# Designing a minibinder against a Paenibacillus polymyxa NUDIX protein

A glutamine on one of the target's helices offers a binder two things: an amide for hydrogen bonding and a short carbon stem to lean against. It lies beside a leucine and an isoleucine, near a strand bearing both acidic and basic side chains. This site belongs to a NUDIX domain-containing protein from Paenibacillus polymyxa, and the binder is a 78-residue miniprotein. All structures and outcomes here are computed predictions, not laboratory measurements.

Target sequence: MSFFTEEEMYLEPNAALIFAYYDAQLIFTHHRRRGWELPGGKREFGESILQTAIRELYEETGGEAERIEPIAQYVGYENDKVNFVKTVFIAMVAKIGKPINNNETDYIKLVYDPPTANEILENDEFSILLKDRVYELALNLCKDHRYSQIKKSERRGPYSAFKNK

Starting binder: MSAADLFSPEQRQTIRNAALNVVAESGVYDVPLPALYDEIYEALVGLSDLDDLARKGYRVAARLVREHDRERRRERNR

The predicted pose of the binder on its target:
């Protein structure tokens, strides 16, 4: 397992994982069979990985990204070959609409104080896909990133610049 | 009524994808995506062909993202 924050180390990604924040709350999605996890999925033919991240976020949570950027890559190996390359994104969500009808996911939840990696490991309600080091490493990056810290009320005061637009 | 409402869902997605490709290719992140999309919709009102929307959407997005990047650089150099 390799985890990179420097863009010059990045490989060609085939999947995305999104730490998405709405009103400074991390968005989890509930998979009917796996439990609570973060939005993400495999790149489809013809997509850039950024398009994948935007699509998976919207499909699984109804979240519409206002800002989004990559923060890391996670590379998994099997038999000394690259098995997957996952780009990890942080996103600030503008609004949460209806997710696209999806037989695999059913609920979302918004969390101000995300569980620790140990709390996830010890709780069967969380997806096996979160039970690796990626969650811990990426969450630490997100804590200091401004996309995780901006509350809805701070952006929409009655005297904001948008009033004069 | 916004310019976005003059496009079909497929036309809007084509435009958004063009914008996202520009962002990804340029590496100029921290772009307010809804505002970027809205400016491109305004610029392309009257077009309907998906290939035209993709090509012209990309060109408009490239200009807007470049202008955004210049403004951010000037602010950092103050």
């Amino acid at each position: 397992m390799s985890f990179f924050t420097e863009e010059e180390m990045y490989l060609e990604p085939n999947a995305a994982l999104i730490f998405a924040y709405y009103d400074a709350q991390l968005i989890f999605t509930h998979h009917r069979r796996r439990g609570w996890e973060l939005p993400g999925g495999k790149r489809e033919f013809g997509e850039s990985i950024l398009q994948t991240a935007i699509r998976e976020l919207y499909e699984e949570t109804g979240g519409e990204a206002e800002r989004i950027e990559p923060i890391a890559q996670y590379v998994g190996y099997e038999n000394d070959k690259v098995n997957f390359v996952k780009t990890v994104f942080i996103a600030m969500v503008a609004k949460i609409g209806k997710p696209i009808n999806n037989n695999e996911t059913d609920y979302i939840k918004l969390v101000y104080d995300p569980p620790t990696a140990n709390e996830i490991l010890e709780n069967d309600e969380f997806s096996i896909l979160l039970k690796d080091r990626v969650y811990e490493l990426a969450l630490n990056l997100c804590k200091d990133h401004r996309y995780s810290q901006i509350k809805k009320s701070e952006r929409r005061g009655p005297y904001s610049a948008f009033k004069n637009k | 009524m916004s310019a976005a409402d003059l496009f079909s869902p497929e036309q809007r997605q084509t435009i958004r994808n063009a914008a996202l490709n520009v962002v990804a290719e340029s590496g100029v992140y921290d772009v307010p995506l809804p505002a970027l999309y809205d400016e491109i919709y305004e610029a392309l009102v009257g077009l309907s062909d998906l290939d035209d929307l993709a090509r012209k959407g990309y060109r408009v997005a490239a200009r807007l993202v470049r202008e955004h990047d210049r403004e951010r650089r000037r602010e950092r150099n103050r």

At the start, the binder's first helix lies across target L50, Q51 and I54. The following loop and the beginning of the second helix meet target E66, R67, E69 and P70, while binder D30 also reaches target R146 and Y147. Each replacement is made in the binder and compared with the current lead, the best design so far.

## Round 1: P32S

Binder P32, in the loop before the second helix, rests against target R67. With serine here, the modelled interface improves, and P32S is carried forward.

S32 forms a hydrogen bond with target E66, which proline has no donor to make. That bond plausibly outweighs the accompanying losses: binder D30's hydrogen bond to target Y147 and binder L33's packing against E66.

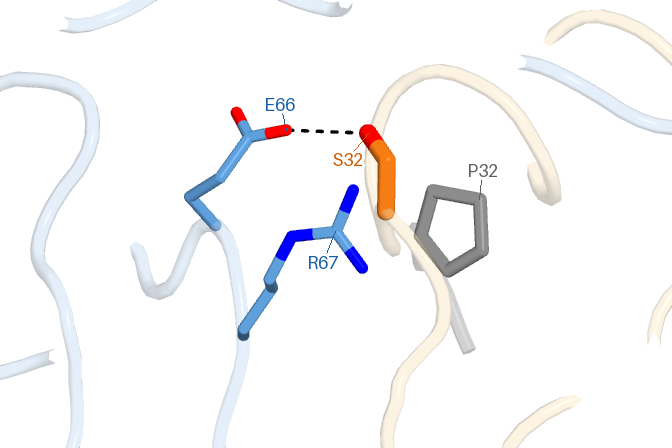
P32S beside target E66 and R67, with the old side chain in gray, the new one in orange and target residues in blue. The close-ups each come from a single predicted structure, whose polar contacts are dashed; some don't hold up in repeat predictions, and the text doesn't count them.

## Round 2: L36R

Binder L36 sits in the second helix without lasting contact with the target. Arginine ranks far worse, and the variant has no reliably predicted placement.

The leucine may help hold the binder's helices together, a job poorly suited to a charged side chain.

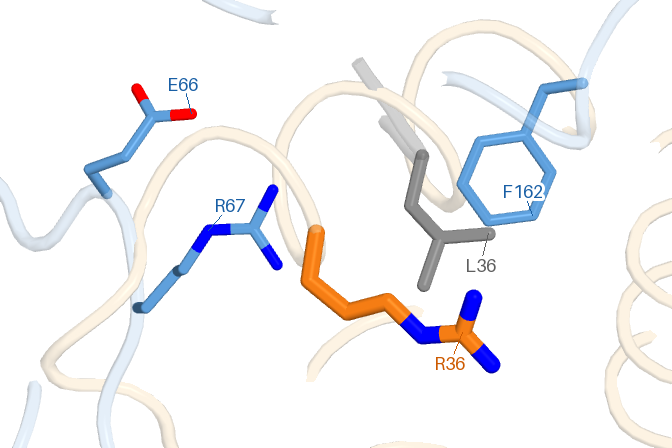
L36R, overlaid on the earlier design's pose, near target E66, R67 and F162.

## Round 3: E75Q

Binder E75, in the third helix, makes no persistent target contact. Replacing its acid with an amide leaves the ranking essentially unchanged.

Q75 also stays clear of the target, so this charge appears to matter little. The current lead keeps E75.

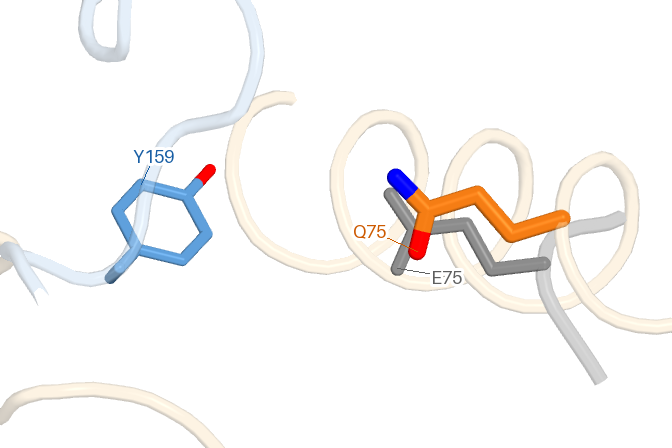
E75Q shown with target Y159.

## Round 4: R73Q

Binder R73 is another third-helix residue away from the interface. Glutamine is predicted to be tolerated, without advantage, and is not kept.

Q73 finds no partner either. Elsewhere, binder A35 settles against target F162, with no evident benefit.

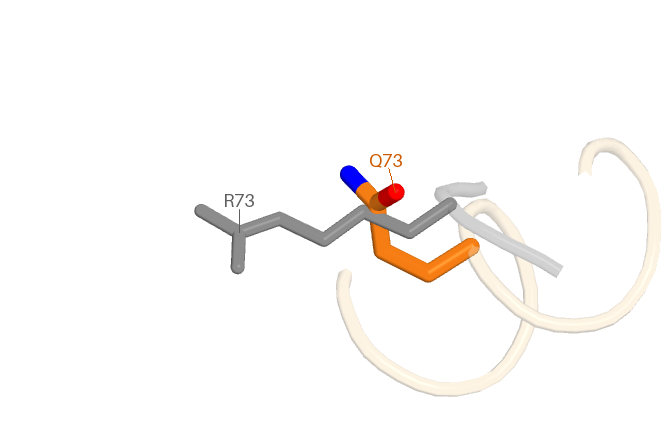
R73Q, with no target residue near enough to draw.

## Round 5: E71Q

On the same helix, binder E71 has no regular partner on the target. The glutamine variant ranks about level with the current lead, which stays in place.

Q71 remains unengaged, and binder A35 again meets target F162. Removing single charges from this part of the helix seems to make little difference.

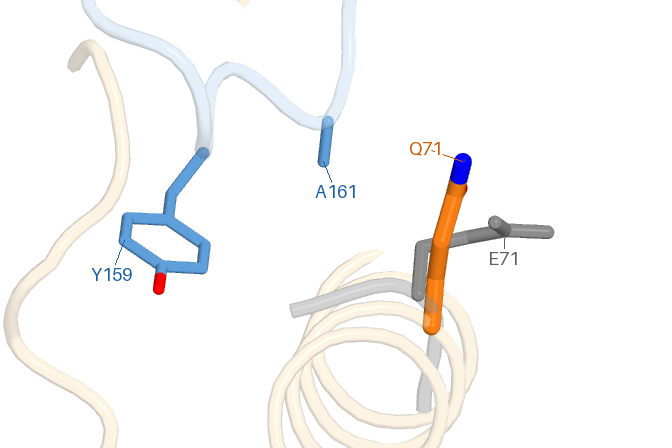
E71Q near target Y159 and A161.

## Round 6: E71F

The same unpartnered binder glutamate now becomes a large aromatic residue. The modelled interface neither improves nor deteriorates appreciably, so E71 stays.

F71 only grazes target S160. Binder D30 regains its hydrogen bond to target Y147, and binder L33 and A35 lie against target E66 and F162, respectively. Additional contacts evidently need not make a design rank higher.

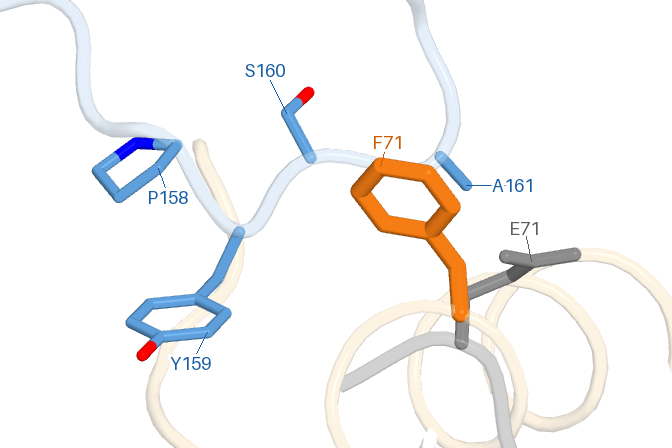
E71F alongside target P158, Y159, S160 and A161.

## Round 7: P34E

Binder P34, near the start of the second helix, leans on target E66. Glutamate ranks lower and is discarded.

E34 hardly reaches E66, although binder L33 resumes packing there. Placing one acid beside another probably costs something, as may the loss of proline's rigidity at the helix start.

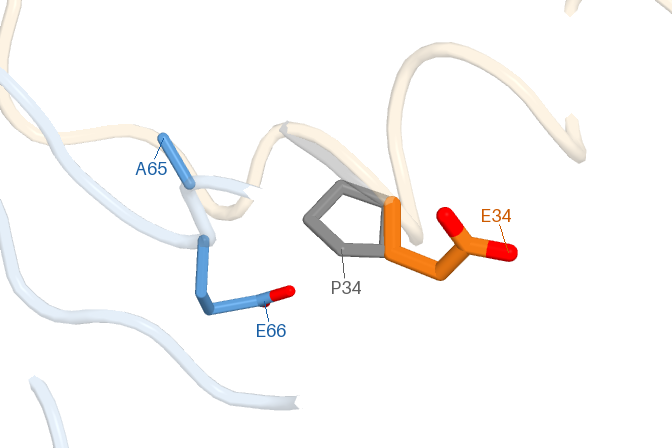
P34E next to target A65 and E66.

## Round 8: A35G

In the current lead, binder A35 in the second helix has no consistent target contact. With glycine, the modelled interface deteriorates, and alanine is retained.

G35 just brushes target F162, while binder L33 rests against target E66. These contacts do not explain the decline, but glycine's flexibility may weaken the helix.

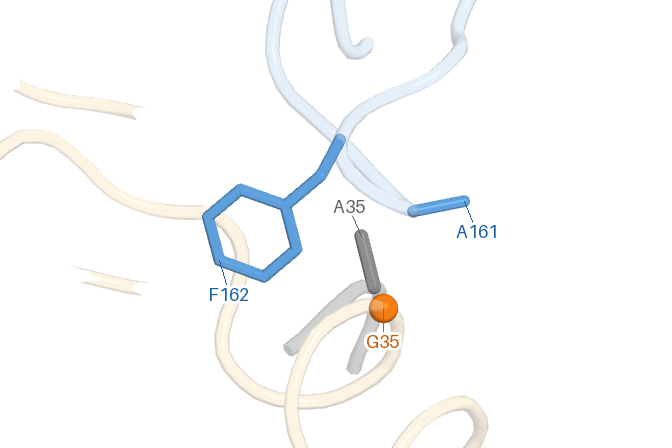
A35G near target A161 and F162.

## Round 9: L20K

Binder L20, in the first helix, nestles against target L50, Q51 and I54. Lysine is predicted to be severely damaging, leaving the binder's position on the target uncertain.

Leucine suits this largely hydrophobic patch. Lysine would probably have to give up water around its charge, with no acid among those residues to compensate.

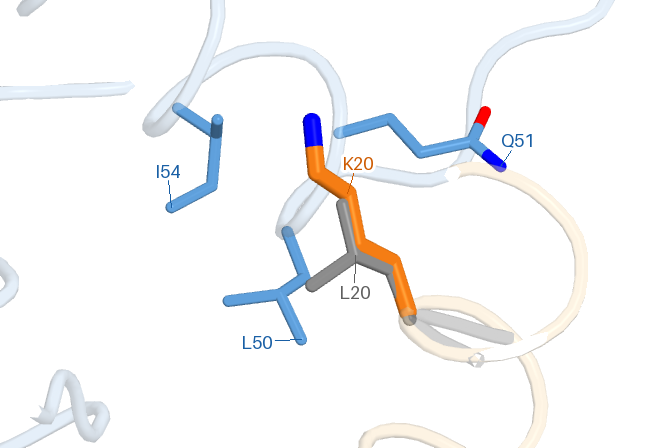
L20K, superimposed on the earlier design's pose, with target L50, Q51 and I54.

## Round 10: A24E

One helical turn along, binder A24 touches target L50. The glutamate variant ranks higher and becomes the current lead, carrying both P32S and A24E.

E24 preserves the contact with L50 and adds a hydrogen bond to target S48, in the loop just before the helix. Its carbon stem can lie along the leucine while its carboxylate meets the serine, a likely source of the gain.

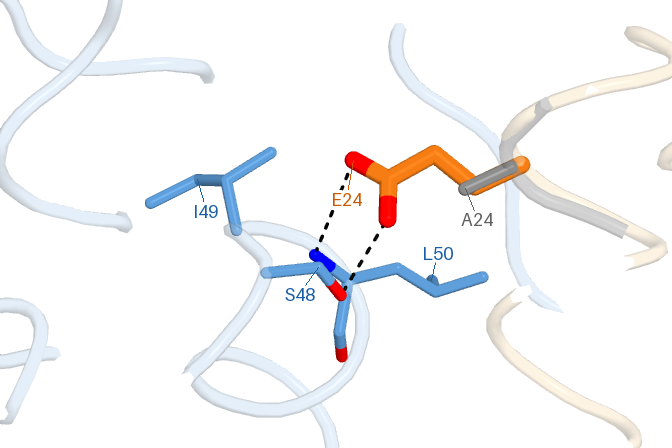
A24E facing target S48, I49 and L50.

## Round 11: E24R

Binder E24 now hydrogen-bonds to target S48 and lies against L50. Arginine in its place ranks far lower, so glutamate stays.

R24 touches S48 without the hydrogen bond and loses L50. Binder N17 and N21 also lose their hydrogen bonds to target Q51, though binder A35 picks up target F162. The longer, positive side chain seems to unseat the first helix.

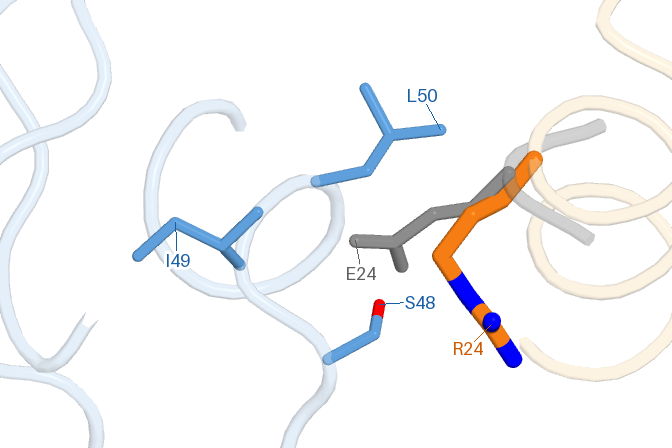
E24R with target S48, I49 and L50.

## Round 12: F7Y

Binder F7 lies in a loop near the N-terminus, apart from the target. Tyrosine makes no real difference to the ranking and is not adopted.

Y7 likewise stays out of the interface, where its added hydroxyl might otherwise have found a partner.

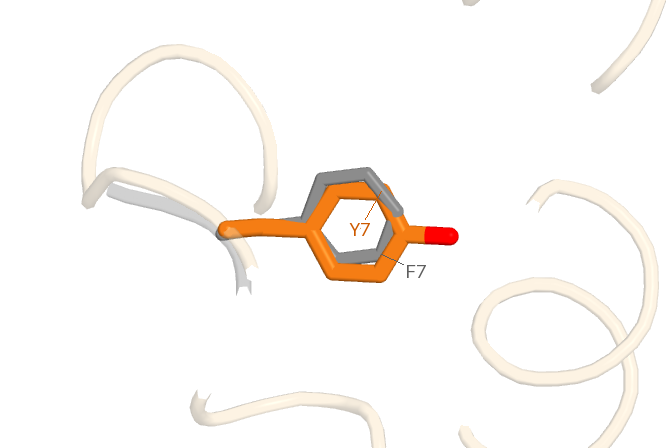
F7Y, with no target residue within drawing range.

## Round 13: N21D

Binder N21, in the first helix, hydrogen-bonds to target Q51. With aspartate, the design ranks worse, and asparagine remains.

D21 still bonds to Q51, so the contacts leave the decline unexplained. Possibly a negative charge is unwelcome so close to binder E24, or asparagine's ability to donate as well as accept hydrogen bonds matters.

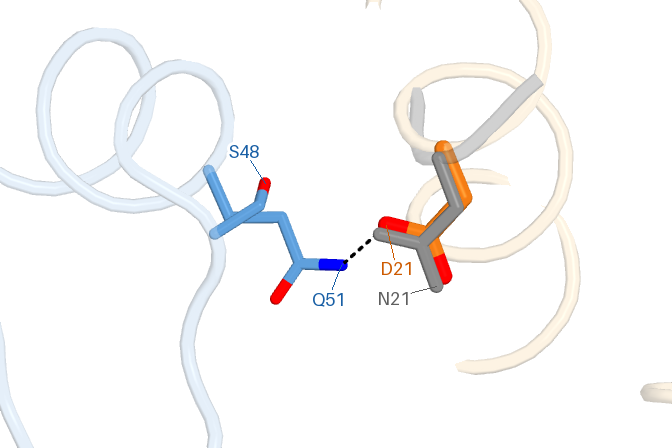
N21D near target S48 and Q51.

## Round 14: V31A

Binder V31, in the loop after the first helix, has only glancing contact with target E66 and R67. Shortening it to alanine is predicted to be highly damaging, and no dependable bound arrangement emerges.

Such light contact hardly accounts for the loss. Valine's branched side chain may instead brace the loop that presents binder D30 and S32 to the target.

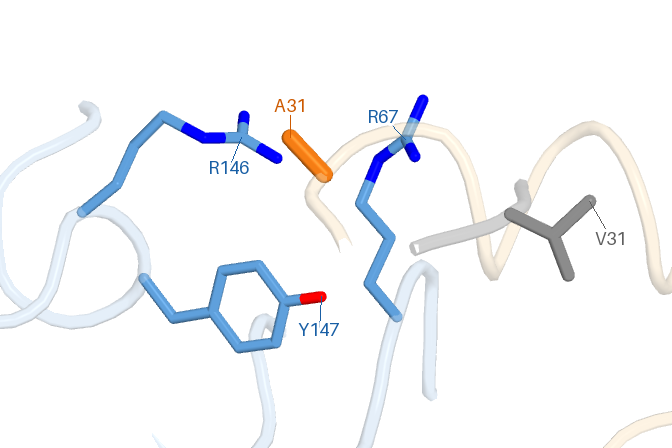
V31A, placed on the earlier design's pose, with target R67, R146 and Y147.

## Round 15: E24M

Binder E24, which engages target S48 and L50, is replaced by methionine. The modelled interface deteriorates sharply, and E24 is kept.

M24 lies against target I49 and L50 but makes no hydrogen bond to S48. Together with the alanine and arginine results, this suggests that a longer side chain pays off here only if its tip suits the serine.

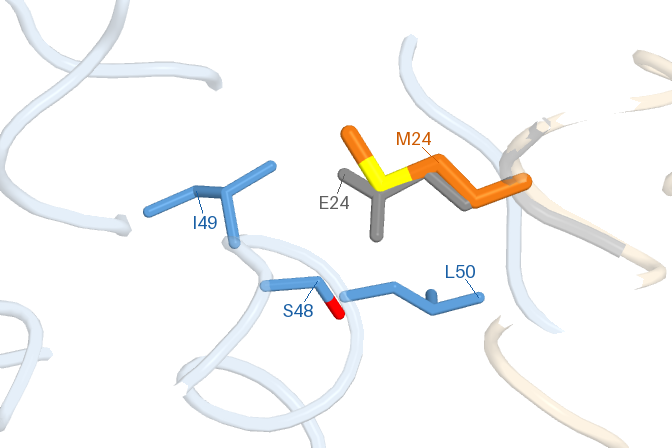
E24M beside target S48, I49 and L50.

## The resulting design

The best design overall is P32S+A24E. It ranks far better than the start, and its interface is predicted with confidence.

Final binder: MSAADLFSPEQRQTIRNAALNVVEESGVYDVSLPALYDEIYEALVGLSDLDDLARKGYRVAARLVREHDRERRRERNR

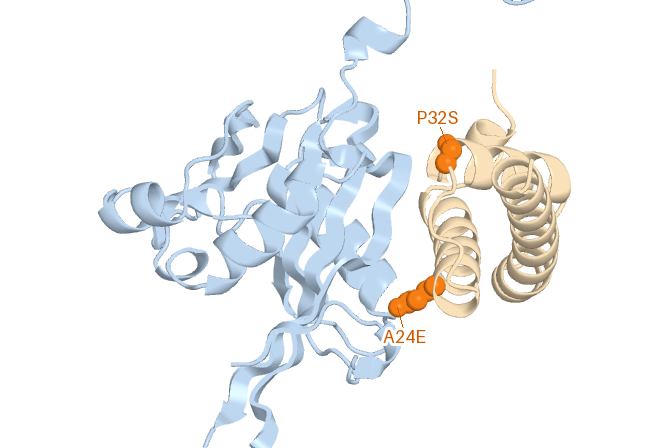
The final complex, with the target in pale blue, the binder in pale orange and the side chains changed from the start as orange spheres.

## What this target wants from a binder

At the target's helix, the predictions favor hydrophobic packing bordered by hydrogen bonds. Binder L20 covers target L50, Q51 and I54, with binder V23 also against L50. Binder N17 bonds to Q51 through the backbone, while position 21 does better with a neutral amide than an acid. Position 24 prefers glutamate, which reaches target S48 while still touching L50.

At the target's strand, the modelled interface uses binder Y29 against target E69 and P70, and the acidic binder D30 in salt bridges with target R67 and R146. Target E66 takes a side-chain hydrogen bond from binder S32, a backbone bond from L33 and packing from P34. Of these binder positions, only 32 and 34 are tested by replacement.

The predictions argue against lysine at binder position 20, arginine or methionine at 24, and an acid at 21 or 34. They also favor preserving V31, A35 and L36, which probably support the binder's shape despite having little target contact. The replacements tried at 7, 71, 73 and 75 offer no predicted gain.